The starting design is an 82-residue minibinder that lays its second and third helices against a GNAT family N-acetyltransferase from Bacillales.

Target sequence: MIRQFEVNDIDAVQQMNAAEGWDNLVVRHEQTLAAWLNSESYVFIEDEQVVGCARAITDGHVSLYLCELITHRNYRGRGIAKALIEHIHQLYPTTRMELLATNDSKGYYGKSFRPFYGFRRTFGE

Starting design: SRLEEIFKDLPNDALIFTAMVNQAPRDAKRHVKQAGGDEEKARAALRELFPRQMKQARSYFKGKPKIVEAYREELLKVLAQQ

Predicted starting complex, target first:
């Protein structure tokens, strides 16, 4: 079952962020929570627990950026990530959905997304 | 102001308070969109939004009744605009 992220889901989300090695999001807890509250954020519930989560930002019309997409390691291979992607894109079907894949995930996304060329810059670089 | 006094030494609570207030009208718009023109489905979803948001605020701001009351007041204002 997919539902909108709620404030009390944040500990489960942060556990998944930590498991991915995304320690900056874990350390900046309140900023992460504020981002999840003010994004298109969804959780996948199974066995009465959060086993998947996704956060996207969008203008609602043209662009949608999938910022985080995580499936609990014990629940992978069940179509949870695909379900979260489809749920979010169906809300904003006129947008192009873009993301930054990791080396471990690029094979997964390459099956249904076209690759593109991107650049990243952090403030003060 | 009253909000400035409540959050004087509580910047993280002010951040989350503001984020939760901003979440509510976005949720309302999403429920209307998801109803797809079915006015009764949209109204039923919107009717449940206030108690759902208040349950979250009471949980997150447990033991902080001034913040919870301020949230109730701000939530009513922002949802009235929907």
């Amino acid at each position: 079952m997919i539902r909108q992220f709620e404030v009390n889901d944040i500990d489960a989300v942060q556990q998944m962020n930590a498991a991915e090695g995304w320690d900056n999001l874990v350390v900046r807890h309140e900023q992460t929570l504020a981002a999840w509250l003010n994004s298109e954020s969804y959780v996948f519930i199974e066995d009465e627990q959060v086993v998947g989560c996704a956060r996207a930002i969008t203008d609602g019309h043209v662009s949608l950026y999938l910022c985080e997409l995580i499936t609990h390691r014990n629940y992978r291979g069940r179509g949870i990530a695909k379900a979260l992607i489809e749920h979010i894109h169906q809300l904003y079907p006129t947008t192009r959905m873009e993301l930054l894949a990791t080396n471990d995930s690029k094979g997964y996304y390459g099956k249904s997304f076209r690759p593109f060329y991107g650049f990243r810059r952090t403030f003060g670089e | 102001s009253r909000l400035e006094e409540i959050f004087k030494d509580l910047p993280n609570d002010a951040l989350i308070f503001t984020a939760m207030v901003n979440q509510a009208p976005r949720d309302a718009k999403r429920h209307v969109k998801q109803a797809g023109g079915d006015e009764e489905k949209a109204r039923a979803a919107l009717r449940e939004l206030f108690p759902r948001q208040m349950k979250q605020a009471r949980s997150y701001f447990k033991g902080k009744p001034k913040i919870v009351e301020a949230y109730r007041e701000e939530l009513l204002k922002v949802l009235a605009q929907q």

The binder's second helix makes most of the contact. Its early turns rest on the target helix running through Glu30, Ala34 and Leu37, and its later turns offer polar side chains to the target's strand residues Gln4, Glu40 and Tyr42. The third helix meets the target around Glu6, Val7 and Asn8.

All structures and binding effects here are computed, and none has been tested experimentally. Each step changes one binder residue in the reference, meaning the best design so far.

Q: Ala14, in the second helix, has no steady contact with the target. How does proline in place of Ala14 compare with the reference?

A: It falls short in predicted affinity, so alanine stays. Proline makes no contact either, but it lacks a backbone amide hydrogen and probably disturbs the helix.

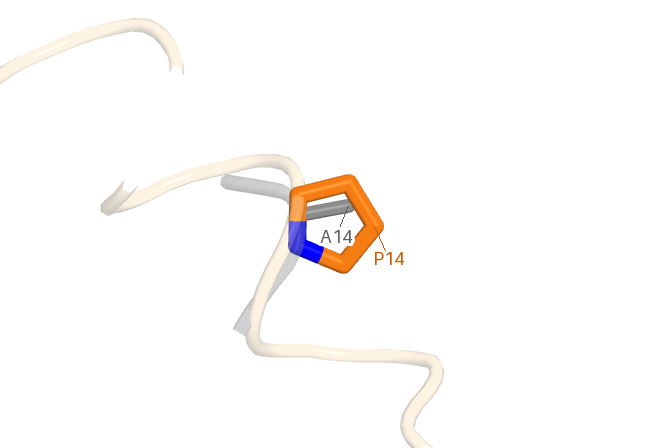
Proline in place of Ala14, with the old side chain gray and the new one orange; target residues, blue in close-ups, are too distant to appear here. Only one of the repeated predictions is pictured each time, with dashes for its possible hydrogen bonds; a bond that most other predictions lack is treated as absent in the text.

Q: Gln56, in the third helix, touches the target's Glu6 and Val7 and hydrogen-bonds to the Val7 backbone. Would lysine in place of Gln56 give a stronger or weaker binder?

A: Much weaker, by prediction. Lysine forms a salt bridge with Glu6 but leaves Val7, suggesting that the charge pair cannot replace glutamine's fit and backbone bond.

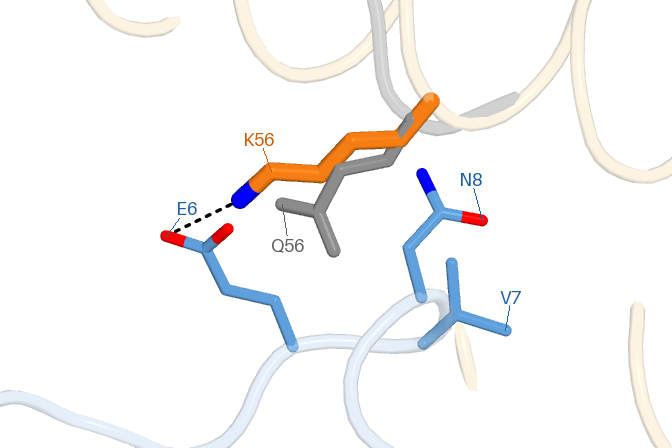
Lysine in place of Gln56, beside the target's Glu6, Val7 and Asn8.

Q: Arg58, also in the third helix, makes no lasting target contact. Does lysine in place of Arg58 leave binding intact?

A: Yes, predicted binding is essentially untouched. Lysine keeps the positive charge and also stays off the target. Ties like this are not carried forward.

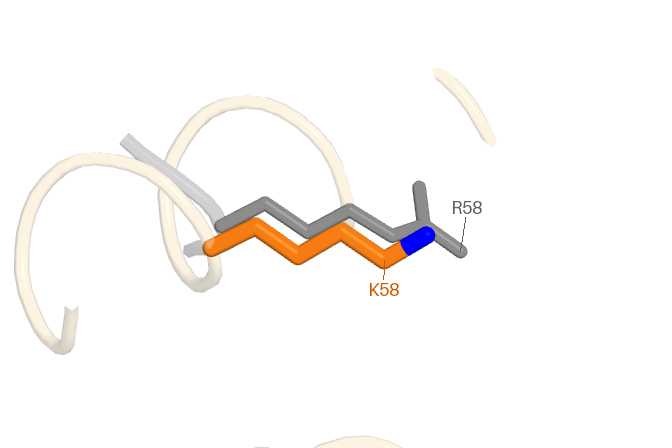
Lysine in place of Arg58, with no target residue nearby.

Q: Asn12, early in the second helix, rests against the target's Glu30. Does serine in place of Asn12 make a poorer binder?

A: No, an equivalent one in the model. Serine still meets Glu30, so either small polar residue seems to serve, although some contacts shift elsewhere.

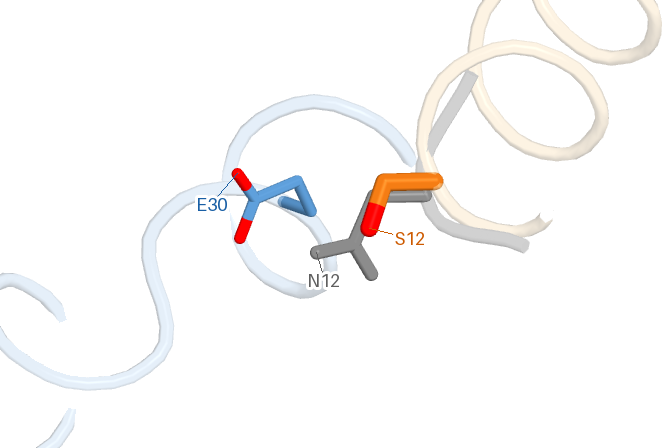
Serine in place of Asn12, beside the target's Glu30.

Q: Met20, in the second helix, lies against the target's Val7 and Leu37. Would you expect leucine in place of Met20 to loosen the binder's hold?

A: No, it greatly tightens the predicted hold, and this variant becomes the reference. Leucine keeps only Leu37, so added contact is not the explanation. Its compact, less flexible side chain may settle more easily against this hydrophobic patch.

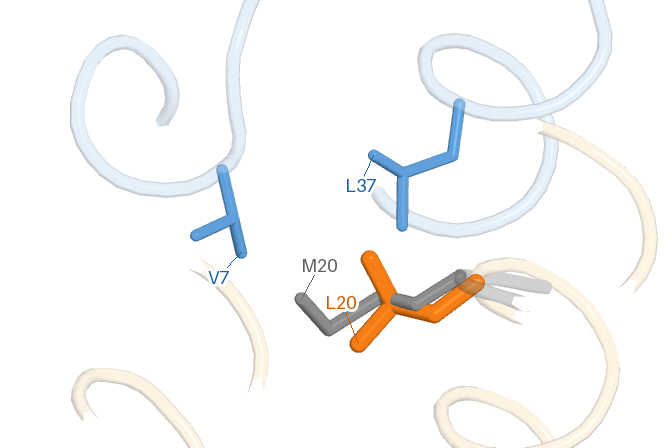
Leucine in place of Met20, beside the target's Val7 and Leu37.

Q: Asp27, further along that helix, hydrogen-bonds to the target's Gln4. How is binding affected by threonine in place of Asp27?

A: Hardly at all, by prediction, and aspartate stays. Threonine keeps the bond and also leans on Gln4, so the negative charge appears dispensable.

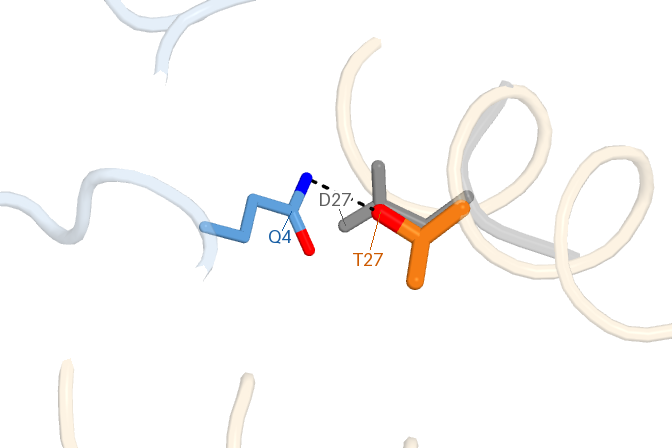
Threonine in place of Asp27, beside the target's Gln4.

Q: Ala19, in the second helix, nestles against the target's Ala34 and Leu37, with a backbone hydrogen bond to Asn38. How does leucine in place of Ala19 compare with the reference?

A: Its predicted affinity falls far short. Leucine touches those same residues, but the binder's Leu15 and Ile16 lose the target's Glu30. The extra bulk probably wedges the helices apart.

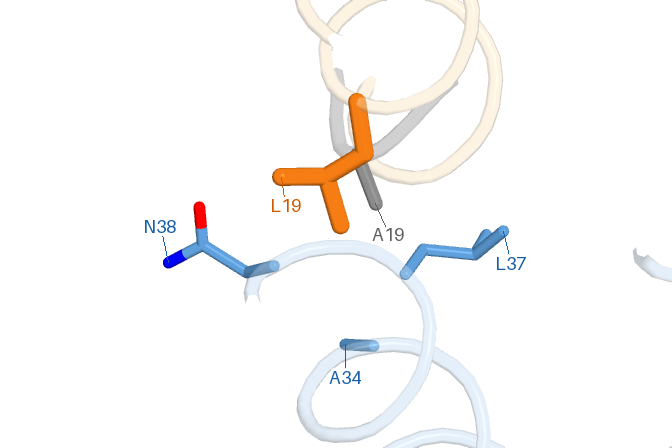
Leucine in place of Ala19, beside the target's Ala34, Leu37 and Asn38.

Q: Asp9 sits in a loop, without steady target contact. With glycine in place of Asp9, would you call the binder stronger or weaker?

A: Neither; computed binding is comparable, and the reference stands. Glycine makes no contact either, and the loop presumably tolerates its flexibility.

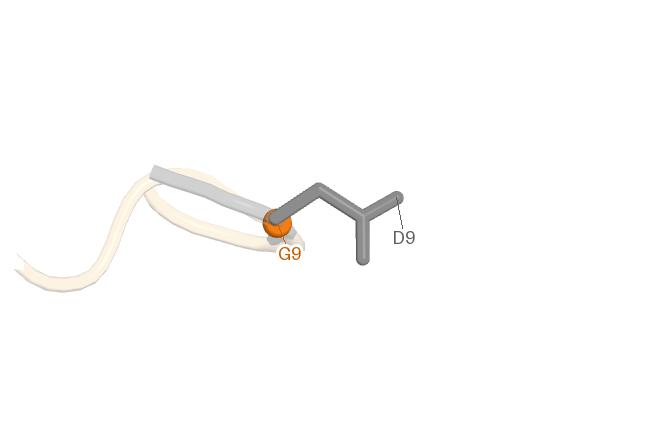
Glycine in place of Asp9, with no target residue nearby.

Q: Pro25 lies within the second helix and does not engage the target. Does arginine in place of Pro25 leave binding intact?

A: Yes, and predicted binding improves, making this the reference. Arginine has no steady contact itself, but the binder's Asn22 gains a hydrogen bond to the target's Asn38, while its Gln23 and Arg26 bond to the target backbone at Phe5 and Leu37. Some other contacts lapse, yet removing proline plausibly gives a more regular helix that positions these neighbours better.

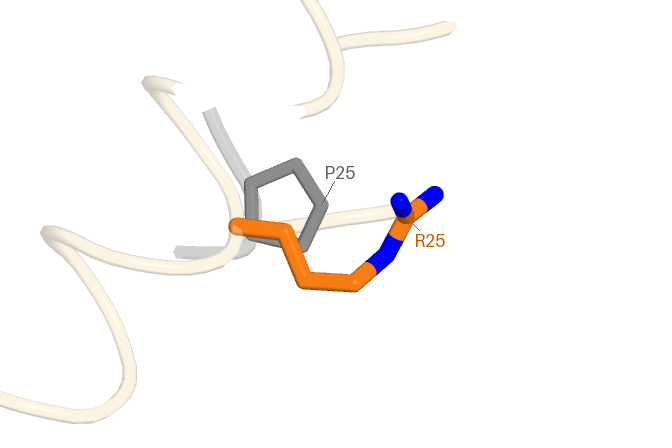
Arginine in place of Pro25, with no target residue nearby.

Q: Ile16, in the second helix, presses against the target's Glu30, Leu33 and Ala34. Does histidine in place of Ile16 make a poorer binder?

A: Yes, a far poorer one in the model. Histidine keeps those partners and adds hydrogen bonding to Glu30, but the binder's Leu15 and Ala19 lose some of their packing. A flat, polar ring probably fits this largely nonpolar site badly.

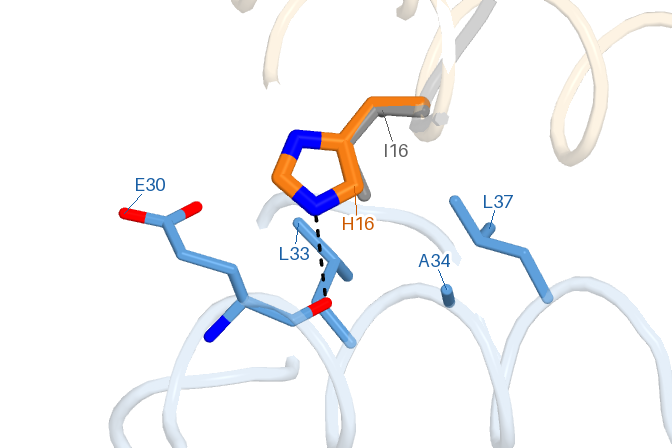
Histidine in place of Ile16, beside the target's Glu30, Leu33, Ala34 and Leu37.

Q: Arg26, in the second helix, hydrogen-bonds to the target backbone from Leu37 to Ser39 and forms a salt bridge with Glu40. Would you expect proline in place of Arg26 to loosen the hold?

A: Yes, the predicted hold loosens sharply. Proline keeps none of these contacts and may also bend the helix; this step cannot separate the two effects.

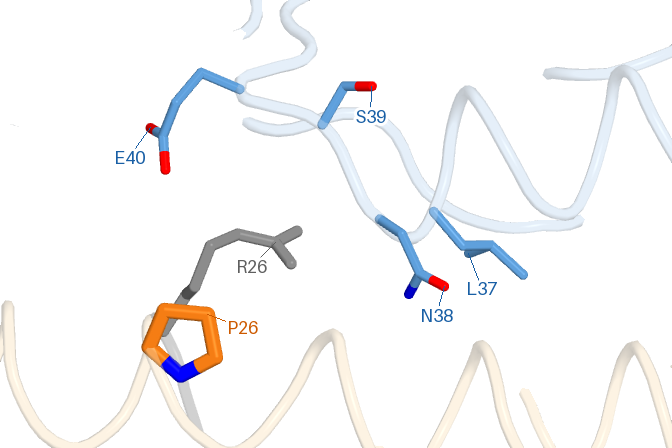
Proline in place of Arg26, beside the target's Leu37, Asn38, Ser39 and Glu40.

Q: Asp27 still hydrogen-bonds to the target's Gln4. How is binding affected by glutamate in place of Asp27?

A: In the model it isn't, really, so aspartate remains. The longer side chain touches Gln4 without the hydrogen bond, which suggests that the bond contributes little.

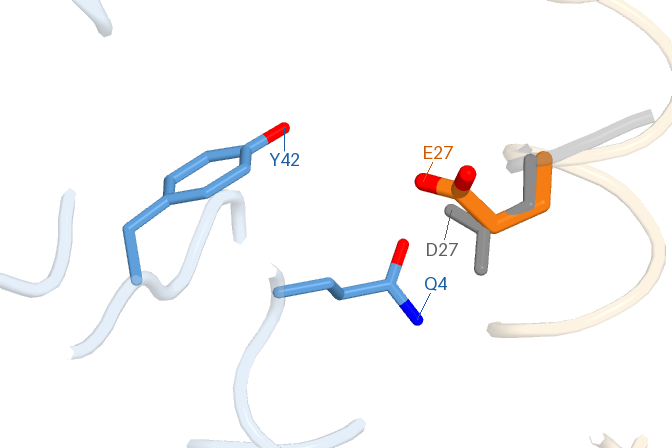
Glutamate in place of Asp27, beside the target's Gln4 and Tyr42.

Q: Tyr60, in the third helix, leans on the target's Leu33. How does methionine in place of Tyr60 compare in affinity?

A: It is predicted to fall short of the reference. Methionine also reaches Leu33, so the contacts do not explain the loss. A rigid ring may fill the space better.

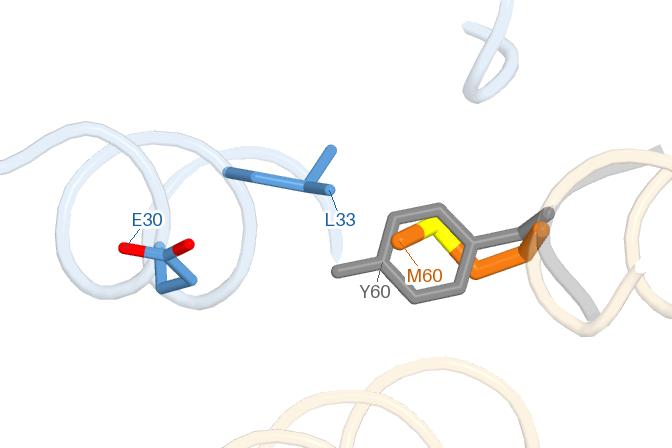
Methionine in place of Tyr60, beside the target's Glu30 and Leu33.

Q: Gln34, late in the second helix, only grazes the target's Leu91. Would arginine in place of Gln34 give a stronger or weaker binder?

A: Neither, by prediction, and glutamine stays. Arginine likewise just brushes Leu91, probably too near the edge of the interface to matter.

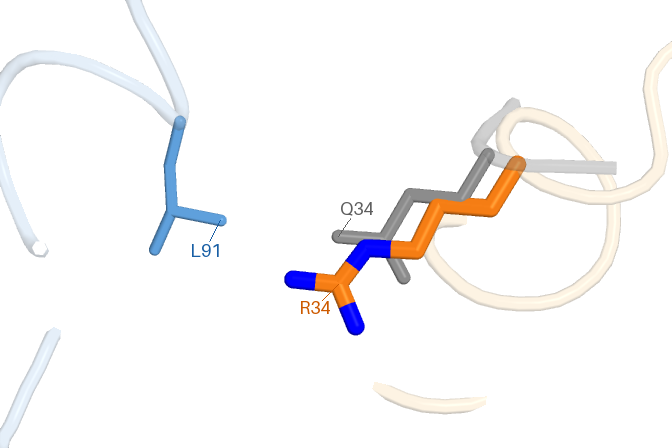
Arginine in place of Gln34, beside the target's Leu91.

Q: Asn22, in the second helix, hydrogen-bonds to the target's Asn38. Does serine in place of Asn22 leave binding intact?

A: No, it impairs predicted binding. Serine bonds to Asn38 too, leaving no obvious cause among the contacts. Perhaps asparagine's longer reach allows better geometry.

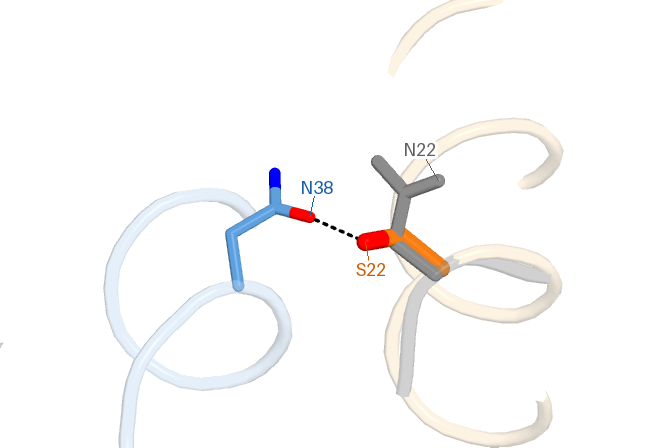
Serine in place of Asn22, beside the target's Asn38.

Q: Leu20 rests on the target's Leu37. Does tryptophan in place of Leu20 make a poorer binder?

A: Yes, a much poorer one by prediction. Tryptophan touches the target's Val7 as well as Leu37, as methionine does in the starting design, and contacts rearrange along both binding helices. Its large ring probably crowds a site suited to something compact.

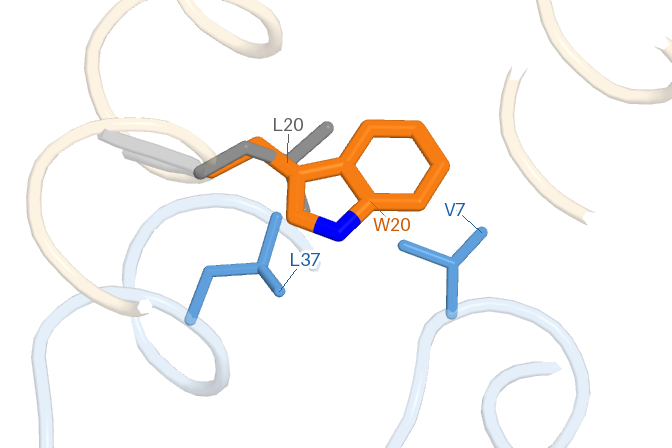
Tryptophan in place of Leu20, beside the target's Val7 and Leu37.

Q: Lys33, late in the second helix, meets the target's Leu91 in the starting design but has no steady contact in the reference. Would you expect methionine in place of Lys33 to loosen the hold?

A: No, the modelled hold is about the same, and lysine stays. Methionine finds no lasting partner either, which likely explains the tolerance.

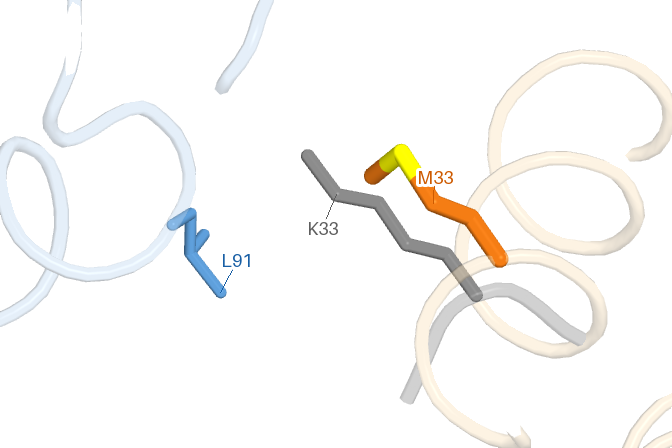
Methionine in place of Lys33, near the target's Leu91.

The best design overall carries leucine in place of Met20 and arginine in place of Pro25. It is predicted to bind far better than the starting design, and its interface is modelled with confidence.

Final design: SRLEEIFKDLPNDALIFTALVNQARRDAKRHVKQAGGDEEKARAALRELFPRQMKQARSYFKGKPKIVEAYREELLKVLAQQ

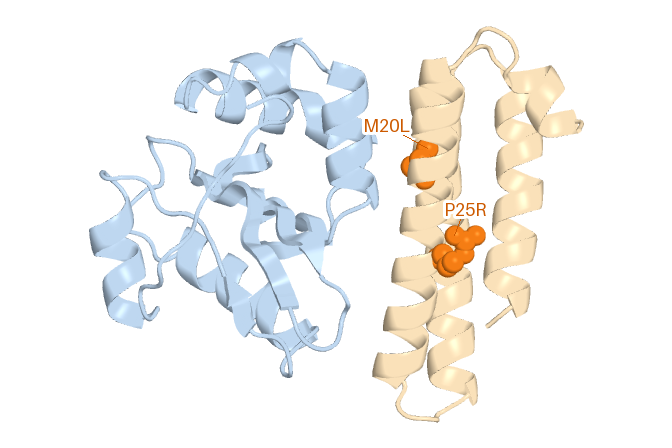
The final complex, with the target pale blue, the binder pale orange and the binder's changed side chains, Leu20 and Arg25, as orange spheres.

Against this target, the predictions favor a closely fitted nonpolar face over its Leu33, Ala34 and Leu37. On the binder, that means branched, hydrophobic Ile16, small Ala19, compact Leu20 and aromatic Tyr60. Around that face they favor polar side chains with suitable reach: Arg26 for the target's Glu40 and the backbone just before it, Asn22 for its Asn38, and Gln56 for the backbone of its Val7.

Binder positions 9, 12, 27, 33, 34 and 58 tolerate the changes tried. The predictions argue against proline within the second helix, even away from the target, and against extra bulk at 19 or 20, a polar ring at 16 and lysine at 56. Here a side chain's fit appears to count for more than an added contact.